# Fitting a nanobody to stage V sporulation protein G

How can one binder satisfy a surface where oily side chains, exposed backbone and charges of both signs lie close together? Covering the oily parts can be favorable, but polar groups stripped of water need new partners. This is the problem posed by stage V sporulation protein G from Hydrogenoanaerobacterium.

Target sequence: MNIKVYSMHLCSSPLVKAIAAITINGKFAVNSIKVVQLDERLIVQMPSIENKQGIHHDLIHPVNEETRKQLEEVILTEYKNKTSGGKQNEQL

Starting nanobody: QVQLQESGGGLVQAGGSLRLSCVASGRIYDGDVMVWFRQAPGKERKFVAAIHYDRLFYAESVKGRFTISRDNAKNTVHLQMNSLKPEDTAVYYCHSLPASTFGEYWGKGTQVTVSS

The predicted pose of the binder on its target:
């Protein structure tokens, strides 16, 4: 499964460090993915929606450990590059 | 939008146990990140434990002694604290990061005091 980060915007909230969007196989986009810092660890929180009756639905989420790990690796690598390697973009 | 209320704090001797509860005003779903933090007087809030789906996360200082759990039917998150030490003395806060919003929500805290 081909996963690429489409966009990432850094946040200054206590736990949410970025909002990301990805593409899956170059055919589907998933928006509103959160990069969340838990102590020394980063995790990925997938988007959900609450309907008018208060029923909570995940919009999209990995259904197995392999896919979850792939999603996290791609997104968290981009976050680390953007926060550590992004300073090289300030060479102006 | 989400209100959180902690309970179960109190005074306990070192080596003892306490069970904290956090009741949410809204429904809790597996995709939500639920977190326990603690704050000793004059210190910053520090991460204790979190739950997201079936994944459990612990600060190194509490690993093996504390257990986080979630009961979605009761909109409740628990923190079972065993083998308590005086350094565990703090106000414990429940924190919610709902998957459906960009907000983060805090409870008012519950005092835990561990005497030596």
């Amino acid at each position: 499964m081909n996963i690429k980060v489409y966009s990432m915007h850094l946040c200054s909230s206590p736990l949410v460090k970025a909002i990301a969007a990805i593409t899956i196989n170059g055919k589907f986009a998933v928006n509103s993915i959160k990069v969340v810092q838990l102590d020394e660890r980063l995790i990925v929180q997938m988007p959900s929606i609450e309907n008018k009756q208060g029923i909570h639905h995940d919009l999209i989420h990995p259904v197995n450990e392999e896919t979850r790990k792939q999603l996290e690796e791609v997104i968290l690598t981009e976050y680390k590059n953007k926060t550590s390697g992004g300073k090289q973009n300030e060479q102006l | 939008q989400v209100q959180l209320q902690e309970s179960g704090g109190g005074l306990v001797q070192a080596g003892g146990s306490l069970r904290l509860s956090c009741v949410a005003s809204g429904r809790i779903y597996d995709g939500d990140v639920m977190v326990w933090f603690r704050q000793a007087p004059g210190k910053e809030r520090k991460f204790v434990a979190a739950i997201h789906y079936d994944r459990l996360f612990y600060a190194e200082s509490v690993k093996g002694r504390f257990t986080i759990s979630r009961d979605n039917a009761k909109n409740t998150v628990h923190l079972q604290m065993n083998s308590l030490k005086p350094e565990d003395t703090a106000v414990y806060y429940c924190h919610s990061l709902p998957a459906s919003t960009f907000g983060e929500y805090w409870g008012k805290g519950t005092q835990v005091t561990v005497s030596s």

All structures and binding outcomes here are computational estimates, not measurements. Residues are numbered sequentially along each chain, without an antibody numbering scheme. Each step changes the current lead, the best design so far, and is compared with it. Changes are always in the binder, whose binding loops are CDR1, CDR2 and CDR3.

## Y29S/R55I/A99S/T101G

Binder Y29 (CDR1) hydrogen-bonds to the target backbone at G54 and H56, and R55 (CDR2) forms a salt bridge with target E72. In CDR3, A99 touches target Q45 and T101's backbone bonds to target K34. If only improvements are worth making, does Y29S/R55I/A99S/T101G qualify?

It doesn't; predicted binding drops sharply. No reliable complex emerges, so no single change can be blamed.

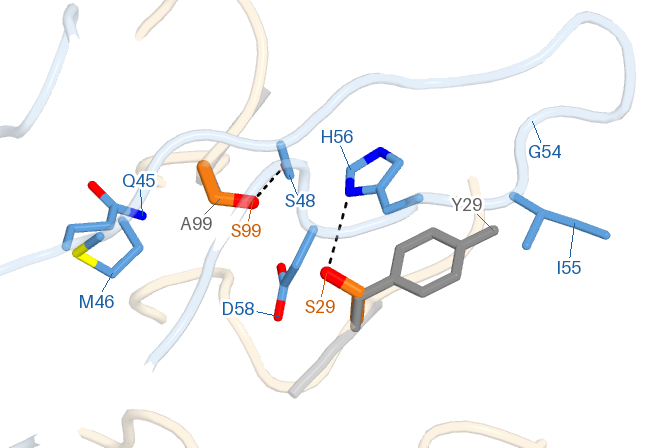
A99S and Y29S near target Q45, S48, G54 and H56, with old side chains gray, new ones orange and target residues blue. In every panel, a dashed line is a polar contact in that particular model; the text counts only contacts that most of the models share.

## V33S/R55Q

Binder V33 (CDR1) rests against target L38 and Q45, while R55 pairs with target E72. Would V33S/R55Q hurt the binder's grip?

Yes, it is predicted to weaken it greatly. The binder's placement becomes uncertain, though losing both an oily contact and a charge pair is a plausible cause.

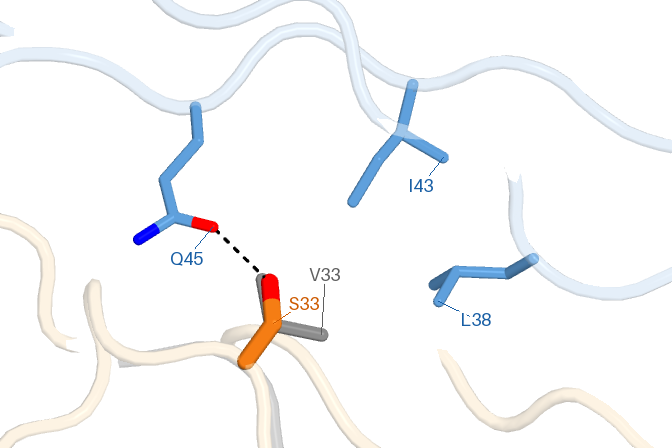
V33S beside target L38, I43 and Q45.

## A50V/L97N

Binder A50 (CDR2) touches target L38, and L97 (CDR3) lies against target V16 and V36. Does A50V/L97N at least match the current lead?

No, the prediction falls far short and gives no dependable structure. Polar asparagine may suit the valines poorly, or the larger residue at 50 may crowd L38.

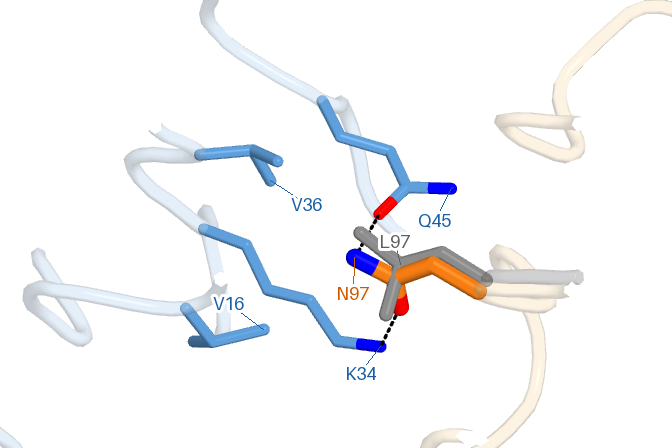
L97N among target V16, K34, V36 and Q45.

## D32L/H52W/F57M/S100T

Binder D32 (CDR1) grazes target Q45 and H56. In CDR2, H52 meets target I43 and F57 covers target L38, R41 and I43, while S100 (CDR3) touches target S48 and I49. With D32L/H52W/F57M/S100T, would this be a poorer binder?

Yes, a much poorer one by prediction. The complex is too uncertain to reveal why.

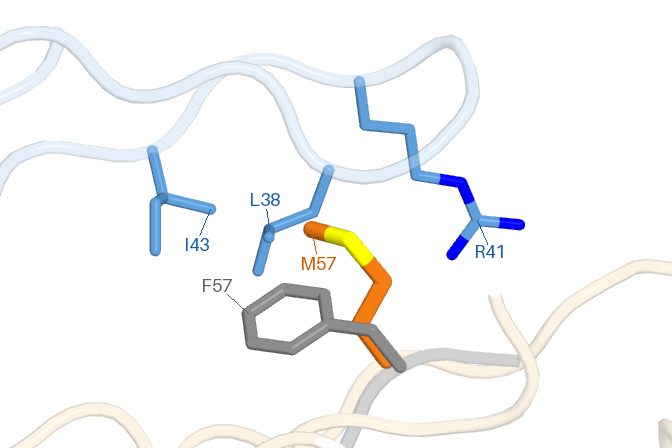
F57M beside target L38, R41 and I43.

## Y53R

Binder Y53 (CDR2) hydrogen-bonds to target D58. Could Y53R weaken the interaction?

Unlikely; it is predicted to strengthen it greatly. Arginine forms a salt bridge with D58 and reaches target H61, and binder E104 gains contact with target P14. A positive partner probably suits the aspartate better than a neutral hydroxyl. Y53R is carried forward.

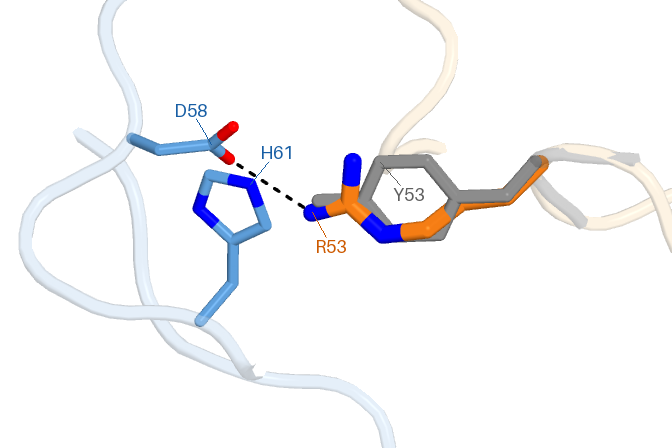
Y53R with target D58 and H61.

## R55E/L97M/A99G/F102Y

Binder R55 pairs with target E72 but sits near positive R41 and R68. In the binder's CDR3, L97 touches target V16 and V36, A99 touches Q45, and F102 meets I19, S32 and K34. What is expected of R55E/L97M/A99G/F102Y?

Probably much diminished binding. Binder E55 pairs with target R41 but faces the like charge of E72. Y102 gains a hydrogen bond to target S32, while M97 trades V16 for L15 and G99 loses Q45. The new polar contacts apparently cannot cover the losses.

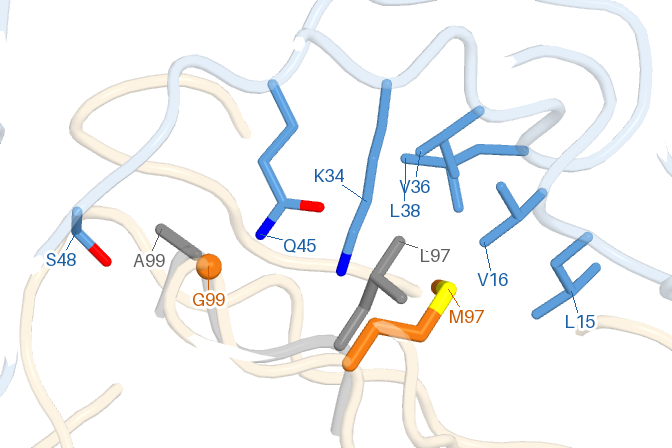
L97M and A99G near target L15, V16, V36, Q45 and S48.

## Y29F/T101Y

In the current lead, Y29 touches target H56 and hydrogen-bonds to D58, and T101's backbone bonds to target K34. Does Y29F/T101Y count as an improvement?

It doesn't; modelled binding falls steeply. F29 meets target I55 and H56 but lacks a hydroxyl for D58. Y101 only skims K34, and binder F102 also loses that target residue, suggesting that CDR3 is displaced.

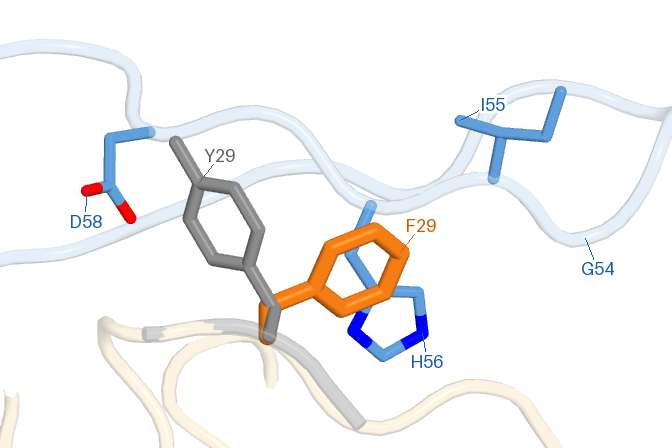
Y29F near target G54, I55, H56 and D58.

## G31S/H52Y

Binder G31 (CDR1) bonds through its backbone to target Q45, and H52 touches target I43. Would G31S/H52Y loosen the binder's hold?

No, it is predicted to improve it. S31 keeps the backbone bond and adds a hydrogen bond to target H56. Y52 spans target I43 and Q45 and bonds to the M46 backbone. These gains seem to outweigh small losses at target L38 and S13, and both changes are kept.

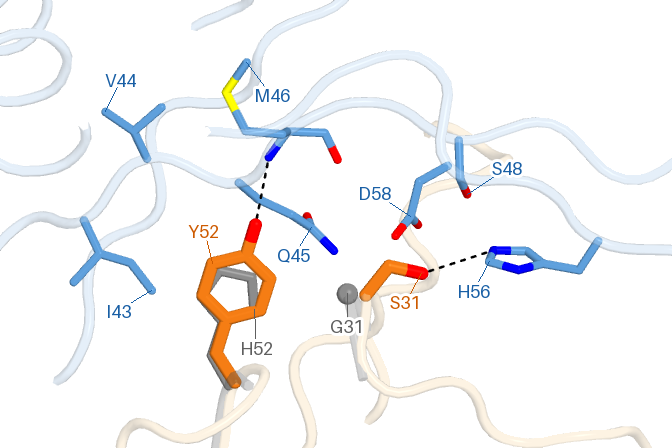
H52Y and G31S near target I43, Q45, M46 and H56.

## A99V/E104F

Binder A99 shares a backbone hydrogen bond with target S48, and E104 (CDR3) bonds to the backbone of target L15 and V16. Is A99V/E104F at least as good as the current lead?

No, it is computed to be far worse. F104 touches target S13 and P14 but cannot make glutamate's hydrogen bonds. V99 gains target K34 and P47, yet the backbone bonds from binder 99 and 100 to S48 disappear. Added oily surface seems a poor substitute for these bonds.

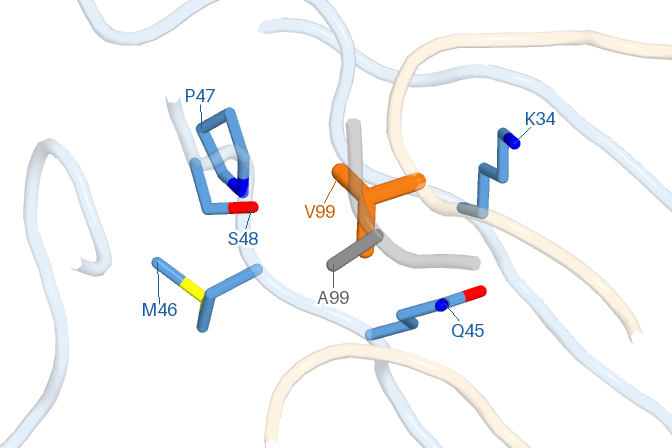
A99V among target K34, Q45, P47 and S48.

## R55N/F102W

Binder R55 touches target R68 and pairs with E72, while F102 lies against target I19 and K34. Suppose R55N/F102W were present. Would binding suffer?

Yes, heavily, according to the prediction. N55 keeps R68 but loses the salt bridge, and W102 retains only I19. Binder A99 also loses its bond to target S48, so the larger ring may disturb CDR3.

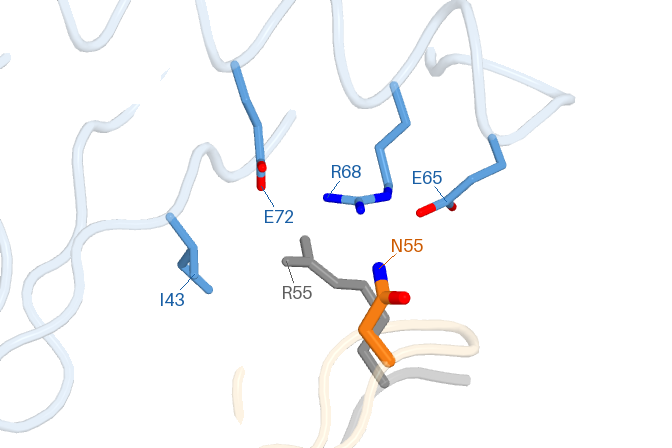
R55N near target I43, E65, R68 and E72.

## S31Y/P98T/A99V/F102H

Binder S31 hydrogen-bonds to target H56. In the binder's CDR3, P98 and A99 bond through their backbones to target K34 and S48 respectively, and F102 covers target I19 and K34. Could S31Y/P98T/A99V/F102H weaken the interaction?

Yes, a large loss is predicted. Y31 spreads across target H56 to D58 and T98 reaches H56, but H102 has no stable partner and binder S100 loses target S48 and I49. Gains in CDR1 apparently fail to offset a loosened CDR3.

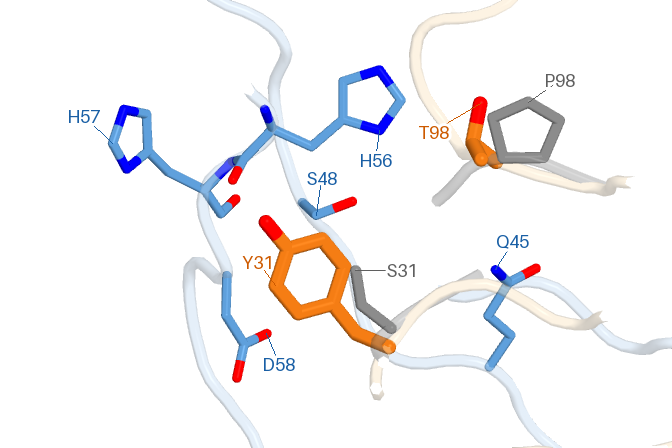
S31Y and P98T near target Q45, S48, H56, H57 and D58.

## D32W/R55V/A99M/F102W

Binder D32 brushes target Q45, R55 pairs with E72, A99 meets Q45 and S48, and F102 covers I19 and K34. What outcome is expected for D32W/R55V/A99M/F102W?

Probably far weaker binding. No trustworthy arrangement is found, so crowding and the loss of R55's charge are only possible explanations.

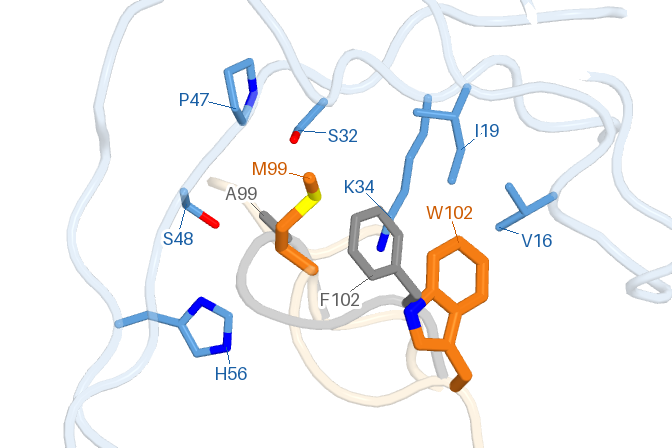
A99M and F102W near target I19, K34, P47 and S48.

## S31K/A50G

Binder S31 hydrogen-bonds to target H56, and A50 touches target L38. Does S31K/A50G qualify as a gain?

It doesn't; predicted binding goes down. K31 lies along target H56 to D58 without a salt bridge or serine's bond to H56, and G50 leaves L38. Either loss could be responsible.

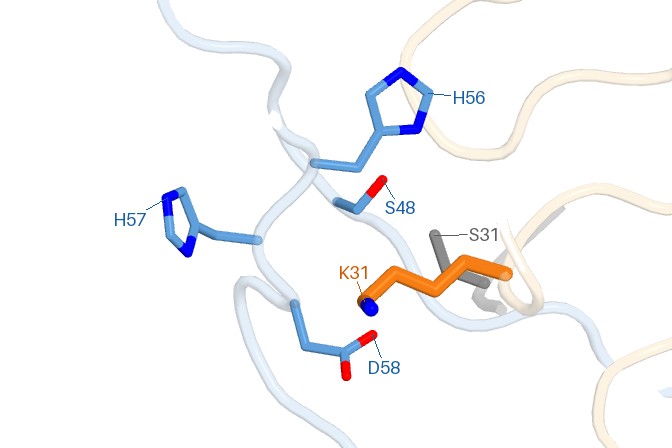
S31K beside target S48, H56, H57 and D58.

## Y52I/A99S

Binder Y52 touches target I43 and Q45 and bonds to the M46 backbone, while A99 meets target Q45 and S48. Would Y52I/A99S hurt the grip?

Yes, the prediction is weaker binding. S99 keeps alanine's contacts and adds a hydrogen bond to S48, whereas I52 retains only Q45. The missing tyrosine looks the likelier cause.

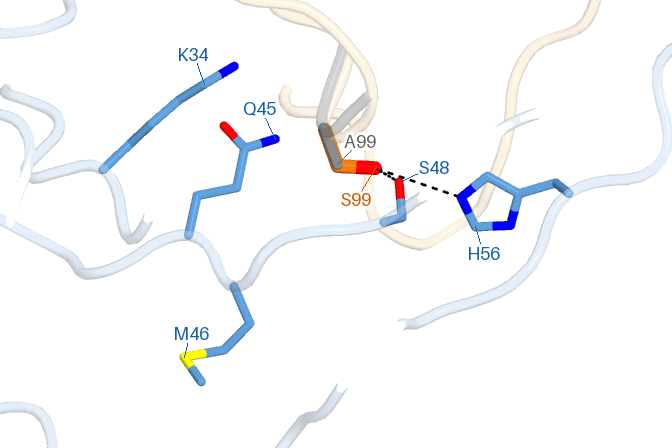
A99S near target K34, Q45, S48 and H56.

## Y29S/D32H/L97V/G103S

Binder Y29 contacts target G54 and H56, D32 grazes Q45, and L97 meets V16, V36 and Q45. Binder G103 (CDR3) has no lasting partner. Does Y29S/D32H/L97V/G103S reach the standard of the current lead?

Yes, and it is predicted to surpass it. S29 largely withdraws, but binder R27, H32 and S100 now engage target H56, which binder S31 releases. V97 touches target L15 and keeps its backbone bond to Q45, while S103 stays unengaged. Regrouping around H56 may explain the gain, though no change is isolated. All four are kept, including Y29S, which earlier belonged to a losing combination.

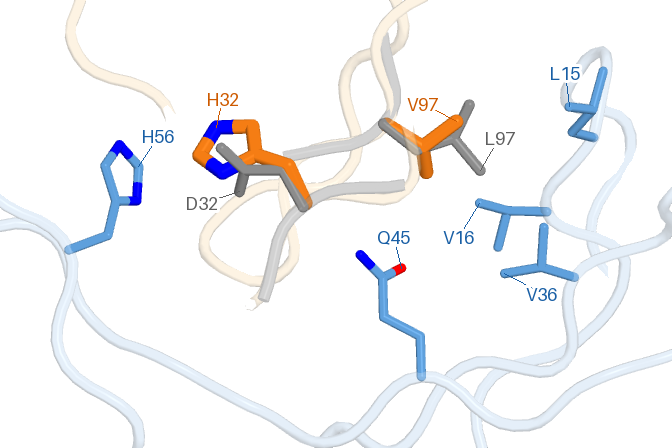
L97V and D32H near target L15, V16, V36, Q45 and H56.

## Y52F/V97L

Binder Y52 bonds to the target's M46 backbone, and V97 touches target L15 and Q45. With Y52F/V97L, would this become a poorer binder?

Yes, a poorer one by prediction. L97 regains target V16 and V36, and F52 keeps I43 and Q45 but loses the bond to M46. As with isoleucine at 52, the absent hydroxyl is a plausible cause, although leucine may contribute.

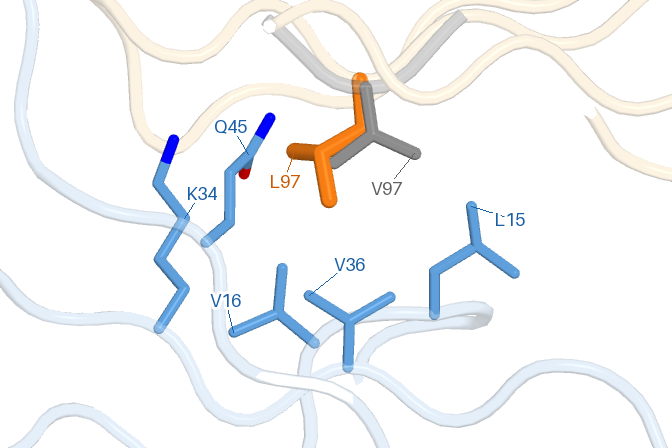
V97L among target L15, V16, V36 and Q45.

## R55D

Binder R55 pairs with target E72 while touching the like-charged R68. Could R55D weaken the interaction?

Yes, it likely lowers predicted binding. D55 only skims R68, the salt bridge is gone, and binder R27 loses its bond to target H56. This lone change suggests that reaching E72 is worth the nearby repulsion, consistent with every other replacement tried at 55.

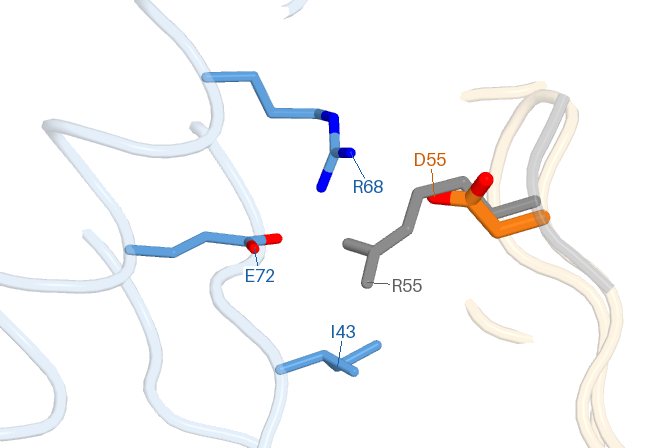
R55D near target I43, R68 and E72.

## What this target wants

The best design carries Y29S/G31S/D32H/H52Y/Y53R/L97V/G103S. It has a confidently modelled interface and is predicted to bind far better than the start.

Final sequence: QVQLQESGGGLVQAGGSLRLSCVASGRISDSHVMVWFRQAPGKERKFVAAIYRDRLFYAESVKGRFTISRDNAKNTVHLQMNSLKPEDTAVYYCHSVPASTFSEYWGKGTQVTVSS

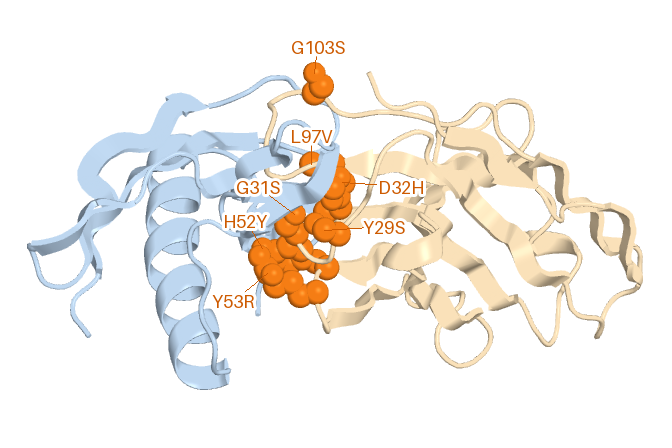
The final complex, with the target pale blue, the binder pale orange and side chains that differ from the start shown as orange spheres.

The predictions favor arginine at binder positions 53 and 55, paired with target D58 and E72. These are the only positions tested by single changes. At binder 52 they favor tyrosine, whose ring covers target I43 and Q45 while its hydroxyl reaches the M46 backbone.

The modelled nonpolar contacts come from binder V35, F37 and V97 around target L15, from F47, A50 and F57 around L38, and from F102 on I19. Binder E104 bonds to the target's L15 and V16 backbone, and the binder's own backbone at 31, 97, 98 and 101 holds target Q45 and K34. Binder R27, H32 and S100 gather around target H56.

The predictions argue against removing the positive charge at 55 or the hydroxyl at 52. More tentatively, since these changes came in groups, they discourage bulkier residues at 31, 99 and 101 and the replacement of F102 or E104. Extra contact seems of little use here when it costs a salt bridge or a bond to the backbone.